User: What is the target?

Reply: It is a putative transcriptional regulator from Acetomicrobium, possibly just one domain of it. The site is mostly helical and includes a short connecting loop.

User: The binder is an antibody Fv, with each chain numbered sequentially.
Target: MDHALLGKIIGNLLRKRRMELNYTQLDVCKAASISQGQLSRIENGLRIPSLALLLNICKKLNWNLNIGDITKFLSDDKSSEEKEENKENAEKEGSTEDGEDAEEPV
Starting design: VH: EVQLVQSGAEVKKPGASVKVSCKASGYTFTDYLTHWVRQAPGQGLEWIGGIFPPLDLLFYRRKFQGRVTMTADTSTSTVYMELSSLRSEDTAVYYCARQDENRPPLDYWGQGTLVTVSS VL: DVQVTQSPSSLSASVGDRVTITCRSSESLISEAGINRLSWYLHKPGKAPQLLIYEASIRFSGVPDRFSGSGSGTDFTLTISSLQPEDFATYYCQQVLPKDYTFGQGTKVEIK

Modelled complex:
Amino acid sequence: MDHALLGKIIGNLLRKRRMELNYTQLDVCKAASISQGQLSRIENGLRIPSLALLLNICKKLNWNLNIGDITKFLSDDKSSEEKEENKENAEKEGSTEDGEDAEEPV
Amino acid sequence: EVQLVQSGAEVKKPGASVKVSCKASGYTFTDYLTHWVRQAPGQGLEWIGGIFPPLDLLFYRRKFQGRVTMTADTSTSTVYMELSSLRSEDTAVYYCARQDENRPPLDYWGQGTLVTVSS
Amino acid sequence: DVQVTQSPSSLSASVGDRVTITCRSSESLISEAGINRLSWYLHKPGKAPQLLIYEASIRFSGVPDRFSGSGSGTDFTLTISSLQPEDFATYYCQQVLPKDYTFGQGTKVEIK
Repeated sequence: MDHALLGKIIGNLLRKRRMELNYTQLDVCKAASISQGQLSRIENGLRIPSLALLLNICKKLNWNLNIGDITKFLSDDKSSEEKEENKENAEKEGSTEDGEDAEEPV
Repeated sequence: EVQLVQSGAEVKKPGASVKVSCKASGYTFTDYLTHWVRQAPGQGLEWIGGIFPPLDLLFYRRKFQGRVTMTADTSTSTVYMELSSLRSEDTAVYYCARQDENRPPLDYWGQGTLVTVSS
Repeated sequence: DVQVTQSPSSLSASVGDRVTITCRSSESLISEAGINRLSWYLHKPGKAPQLLIYEASIRFSGVPDRFSGSGSGTDFTLTISSLQPEDFATYYCQQVLPKDYTFGQGTKVEIK
């Protein structure tokens, strides 16, 4: 499992839900009893929240986060990695391998 | 330093569409929401909607749903608002303004774009 | 929908007067973090609106000390302690709750 990708997916989904409610980070922090620094790191994908913390946030935001949505995003990114890998293989077959740029998650 | 520069005044006929642009500079465009607010002659400020490009978030006031479209080009730090099926009551000065996602106020505003709808 | 009502609709005042404008919300504007989601703006014809006060009582950068905001929940006040020539304008309060970004109707402050 790619922990960096998982963190980005969870962070973006949380940030999007918070903004849909027009909540500030401080509002979520108060509701879920976490620091703003902790929430900021989670939203920016720098930390994966524990399952317990994530469930508490979901409860406080009245948020029906579907685990299938997370696993779908991981599969979609794997499809992008497969496309990128196939492109790199085609390049190796026709030219030098450079270990080209960062993968295109966003 | 922080600037929002809007496109010029427009004169339109009823039933047409208008597209107003708002180019941002002096700040990290993708860290802020951009809102649109208008003022018709003799009336107060009216919020139209807002956009947050990084998450594809769009907010339209119900009154404008179906007639307004907001888009952005992050490569040029520009937001667009298109209002269709124009009526004479859409004559107004249209402003863009930015919002920090963690502070509710509209802290910096564009200079305004006069849109006149007349037959 | 949250309704925000300003009072008065207009007033006439002289330079040096203390001016008070009220804003009343149909719902409490206190966020989960205990912050009042209420801002005040100044608007002159032909110019962009300018942010004065946010979170009910905090002056935005560069706003003169004569402007102050107070109140909590549903009742808010903007006070100009000593009106200056450049303060003749229309003033708006604004709330930002999840459903709606709503301005008050405005209060026009005129010279005299």
Where do they meet?

Reply: The heavy chain (HC) mainly faces the target helix carrying R15, K16, R18 and M19. The light chain (LC) meets the target's N22 to T24 loop and the next helix, around D27. Residues without an HC or LC label belong to the target. All structures here are computed rather than measured, as is every verdict on binding.

User: Does LC P98V make a better binder than the starting design?

Reply: Yes, it is predicted to bind better. In CDR-L3, the proline rests against target L21, whereas valine only grazes N22. Those contacts don't explain the gain, though relaxing proline's backbone constraint may help. This becomes the working design, the reference for the next step.

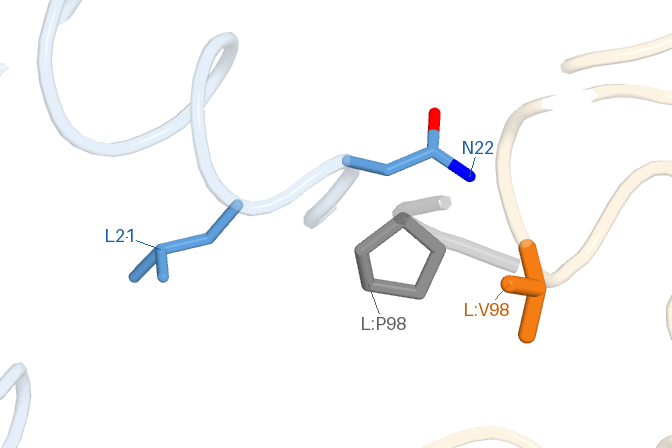
LC P98V beside target L21 and N22, with the old side chain gray, the new one orange and target residues blue. The close-ups each come from a single predicted structure, whose polar contacts are dashed; the text counts only contacts that most of the models share.

User: What does LC E32P do to binding?

Reply: Nothing notable; predicted binding holds steady. This CDR-L1 glutamate lies against target Y23, D27 and A31, and its backbone hydrogen-bonds to D27. Proline keeps the Y23 and D27 packing but loses the bond, which therefore seems dispensable. The working design is unchanged.

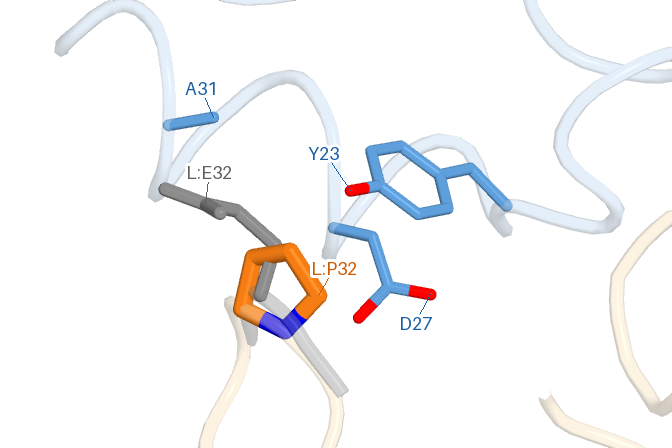
LC E32P with target Y23, D27 and A31, the old binder overlaid on the new pose.

User: What is the verdict on HC D31Y?

Reply: Neutral; modelled binding is flat. Neither aspartate nor tyrosine makes lasting contact with the target from this CDR-H1 position, which probably explains the indifference. Aspartate stays.

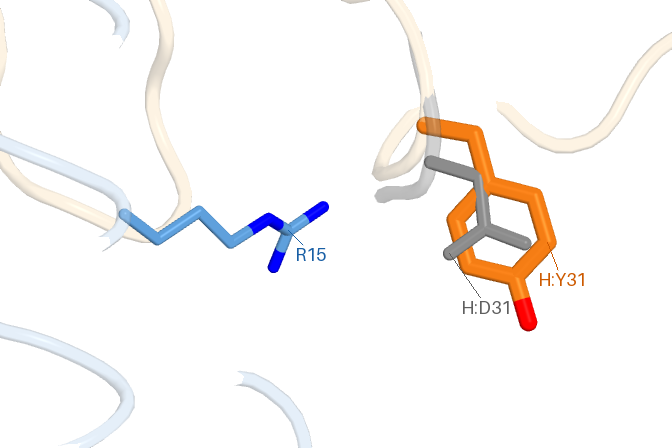
HC D31Y shown with target R15.

User: Does LC S31E weaken binding?

Reply: Yes, sharply, in the prediction. The CDR-L1 serine hydrogen-bonds to target D27, while glutamate puts a negative charge beside that acid. The pose shifts and LC A33 loses its backbone bond to D27, although LC E32 gains a salt bridge to target K60. Repulsion in place of a hydrogen bond is the likely cause, and serine is kept.

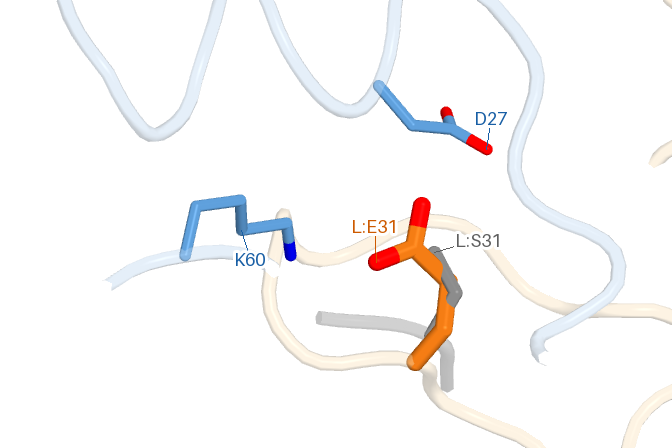
LC S31E with target D27 and K60, the old binder overlaid on the new pose.

User: Is the HC P104N version better than the working design?

Reply: No, it is expected to be a poorer binder. The CDR-H3 proline sits against target T24, but asparagine only brushes T24 and N22. This spot seems to prefer nonpolar packing, which threonine's methyl group can offer. The mutation is dropped.

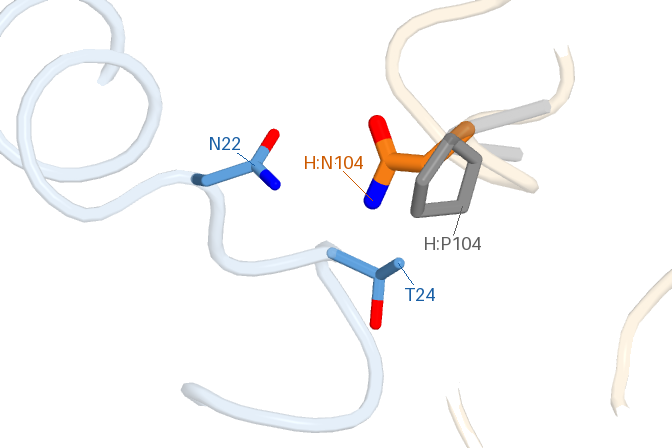
HC P104N with target N22 and T24, the old binder overlaid on the new pose.

User: How does LC K99F affect binding?

Reply: It strengthens predicted binding. Lysine in CDR-L3 only skims target M19 and N22, whereas phenylalanine settles against N22. The benefit could come from that packing or from removing a charge with no partner at the interface. LC F99 joins the working design.

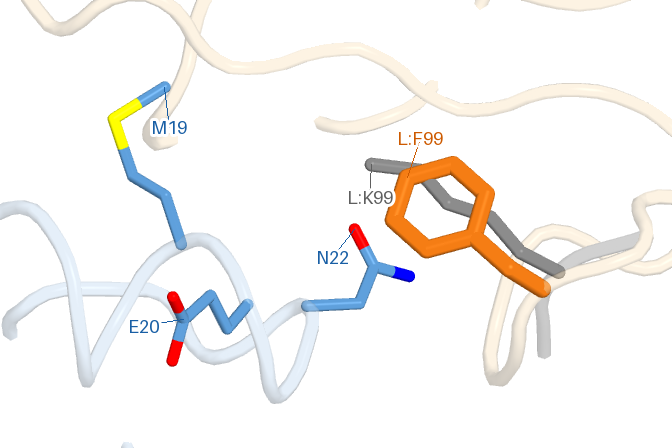
LC K99F beside target M19, E20 and N22.

User: How would you rate LC E32Y?

Reply: Neutral, with computed binding about level. Tyrosine keeps glutamate's contacts with target Y23 and D27 and reaches A31, but the backbone bond to D27 goes. This position appears to tolerate very different side chains. Glutamate remains.

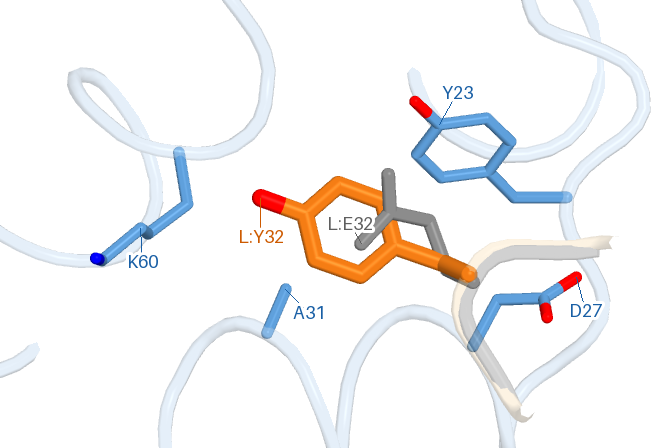
LC E32Y with target Y23, D27, A31 and K60.

User: Does binding suffer with LC Y101S?

Reply: Yes, the predicted loss is large. This CDR-L3 tyrosine both presses against target N22 and hydrogen-bonds to it, while serine, apparently too short, holds no contact. The pose moves and LC L97 loses its backbone bond to N22. A new bond from HC Q99 to N22 evidently cannot compensate, so tyrosine stays.

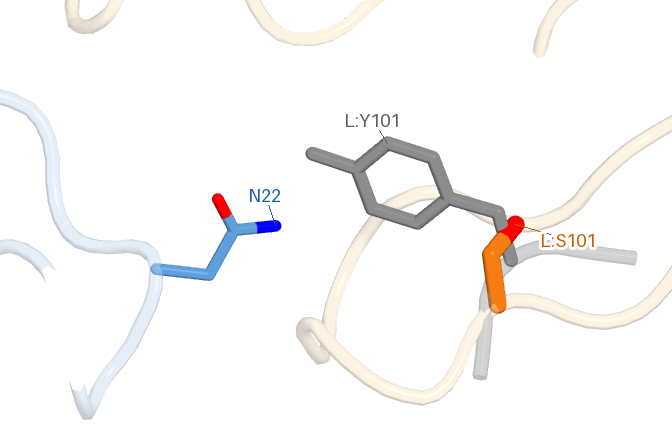
LC Y101S shown with target N22.

User: Does HC R103G improve on the working design?

Reply: No, they are predicted to be on par. The CDR-H3 arginine hardly reaches target T24, and glycine has no stable contact, so there is probably little to lose. The mutation is not carried forward.

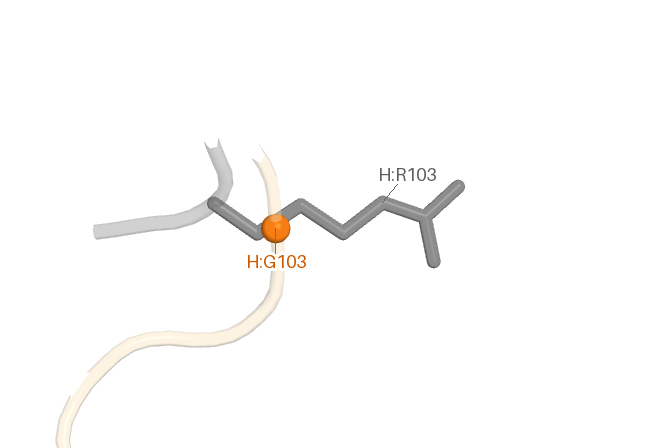
HC R103G, with no target residue near enough to draw.

User: What happens to binding with LC A33N?

Reply: Modelled binding weakens. In CDR-L1, both residues lie against target L26 and D27 and make a backbone bond to D27. Neighbouring LC E32 loses its own bond to D27, but earlier steps lose that without penalty, so the contacts leave the result unexplained. A larger, polar side chain may simply fit less comfortably. Alanine is retained.

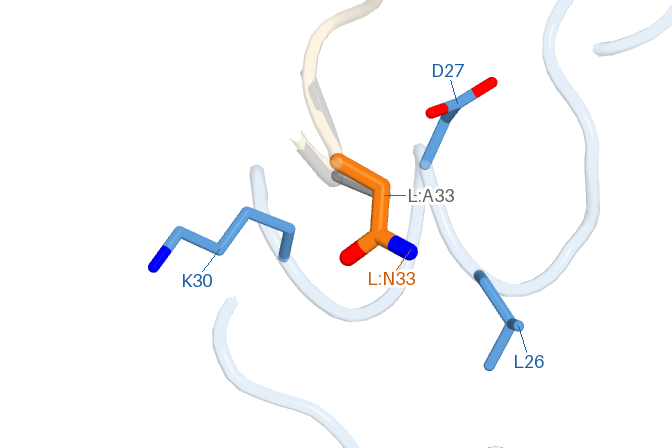
LC A33N beside target L26, D27 and K30.

User: What verdict does HC P104L get?

Reply: Favourable; predicted binding goes up. Leucine, like proline, rests against target T24. Elsewhere, HC L55 gains a backbone bond to target K16, and LC R37 loses its salt bridge to D27. That K16 bond also appears in steps with no gain, so a better nonpolar fit at T24 is a more plausible reason, consistent with asparagine's poorer showing. The working design takes HC L104.

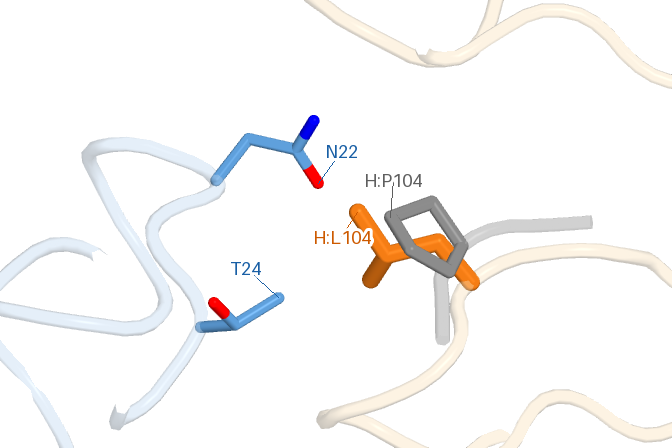
HC P104L beside target N22 and T24.

User: Does LC R37P weaken binding?

Reply: Yes, it is predicted to bind far more weakly. In the working design, this CDR-L1 arginine hydrogen-bonds to target T24. Proline loses touch with the target and the pose shifts. The missing bond and a distorted backbone could both contribute. Arginine stays.

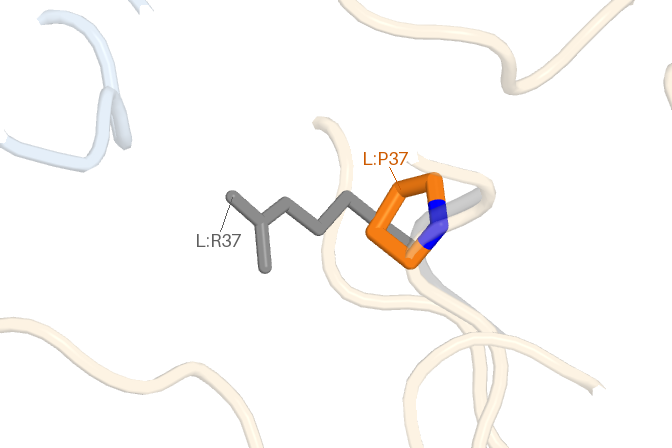
LC R37P, the old binder overlaid on the new pose, with no target residue near enough to draw.

User: Is the HC E101Y version the better binder?

Reply: No, it is a much poorer one in the prediction. The CDR-H3 glutamate forms salt bridges with target R15 and R18 and touches M19. Tyrosine lies against R18 and M19 but forms neither bridge. HC F52 also loses its packing with R15, and HC N102 a hydrogen bond to Q25. Pairing with the arginines seems to outweigh glutamate's closeness to the acidic target E43, and glutamate is kept.

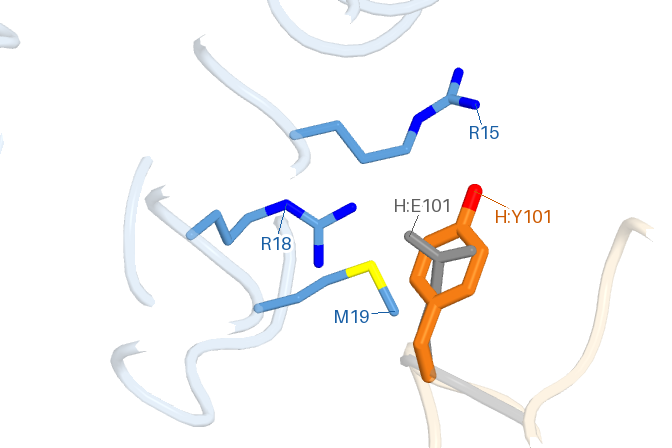
HC E101Y beside target R15, R18 and M19.

User: What does LC F99Y do to binding?

Reply: Little; computed binding holds steady. Both rings rest against target N22, and the added hydroxyl finds no new partner. Phenylalanine remains.

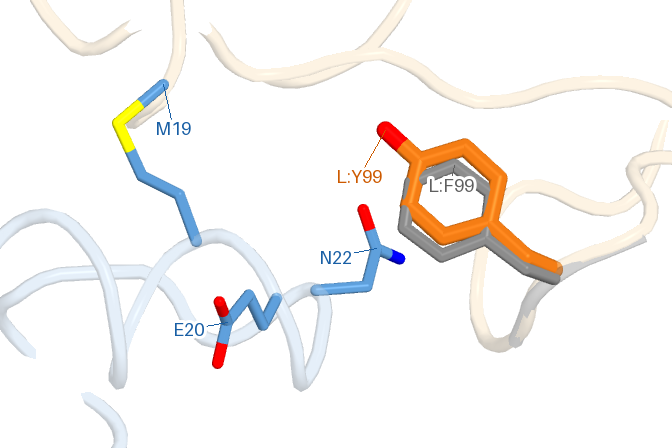
LC F99Y beside target M19, E20 and N22.

User: What is your verdict on LC F99M?

Reply: Neutral; expected binding is flat. Methionine only grazes target N22, yet matches the more closely packed phenylalanine. This suggests that replacing lysine with an uncharged, largely nonpolar residue matters more here than having a ring. The working design is unchanged.

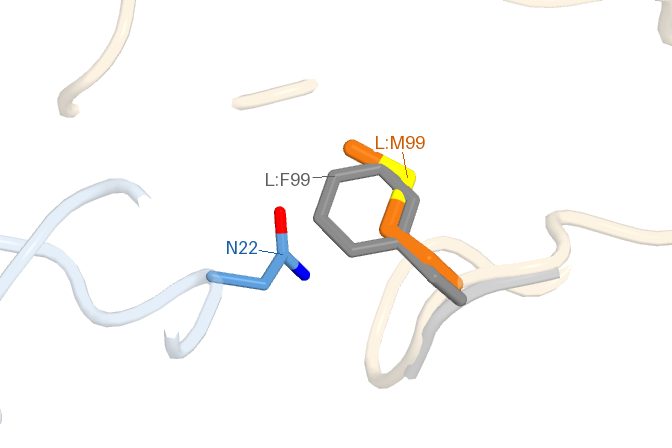
LC F99M with target N22, the old binder overlaid on the new pose.

User: Which design ranks best overall?

Reply: The one combining LC P98V, LC K99F and HC P104L. It is predicted to bind far better than the start, and its interface is modelled with confidence.
Final design: VH: EVQLVQSGAEVKKPGASVKVSCKASGYTFTDYLTHWVRQAPGQGLEWIGGIFPPLDLLFYRRKFQGRVTMTADTSTSTVYMELSSLRSEDTAVYYCARQDENRLPLDYWGQGTLVTVSS VL: DVQVTQSPSSLSASVGDRVTITCRSSESLISEAGINRLSWYLHKPGKAPQLLIYEASIRFSGVPDRFSGSGSGTDFTLTISSLQPEDFATYYCQQVLVFDYTFGQGTKVEIK

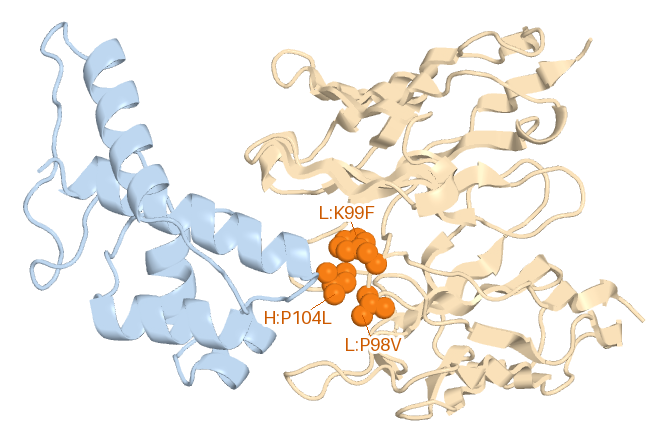
The final complex, with the target pale blue, the binder pale orange and side chains that differ from the start as orange spheres.

User: What does this target want from a binder?

Reply: The predictions favour keeping four polar anchors: an acid at HC 101 for target R15 and R18, tyrosine at LC 101 for N22, a small hydrogen-bonding residue at LC 31 for D27, and arginine at LC 37 near T24. HC L33, HC F52, HC L55, HC L57 and HC F59 cover the target helix from N12 to E20 with nonpolar side chains, though no step tests them.

Around these, the predictions favour leucine at HC 104, valine over proline at LC 98, a sizeable uncharged residue at LC 99, and alanine at LC 33. LC 32, HC 31 and HC 103 tolerate the mutations tried. Avoid an acid at LC 31, proline at LC 37, a short side chain at LC 101, loss of the charge at HC 101, and asparagine at HC 104 or LC 33.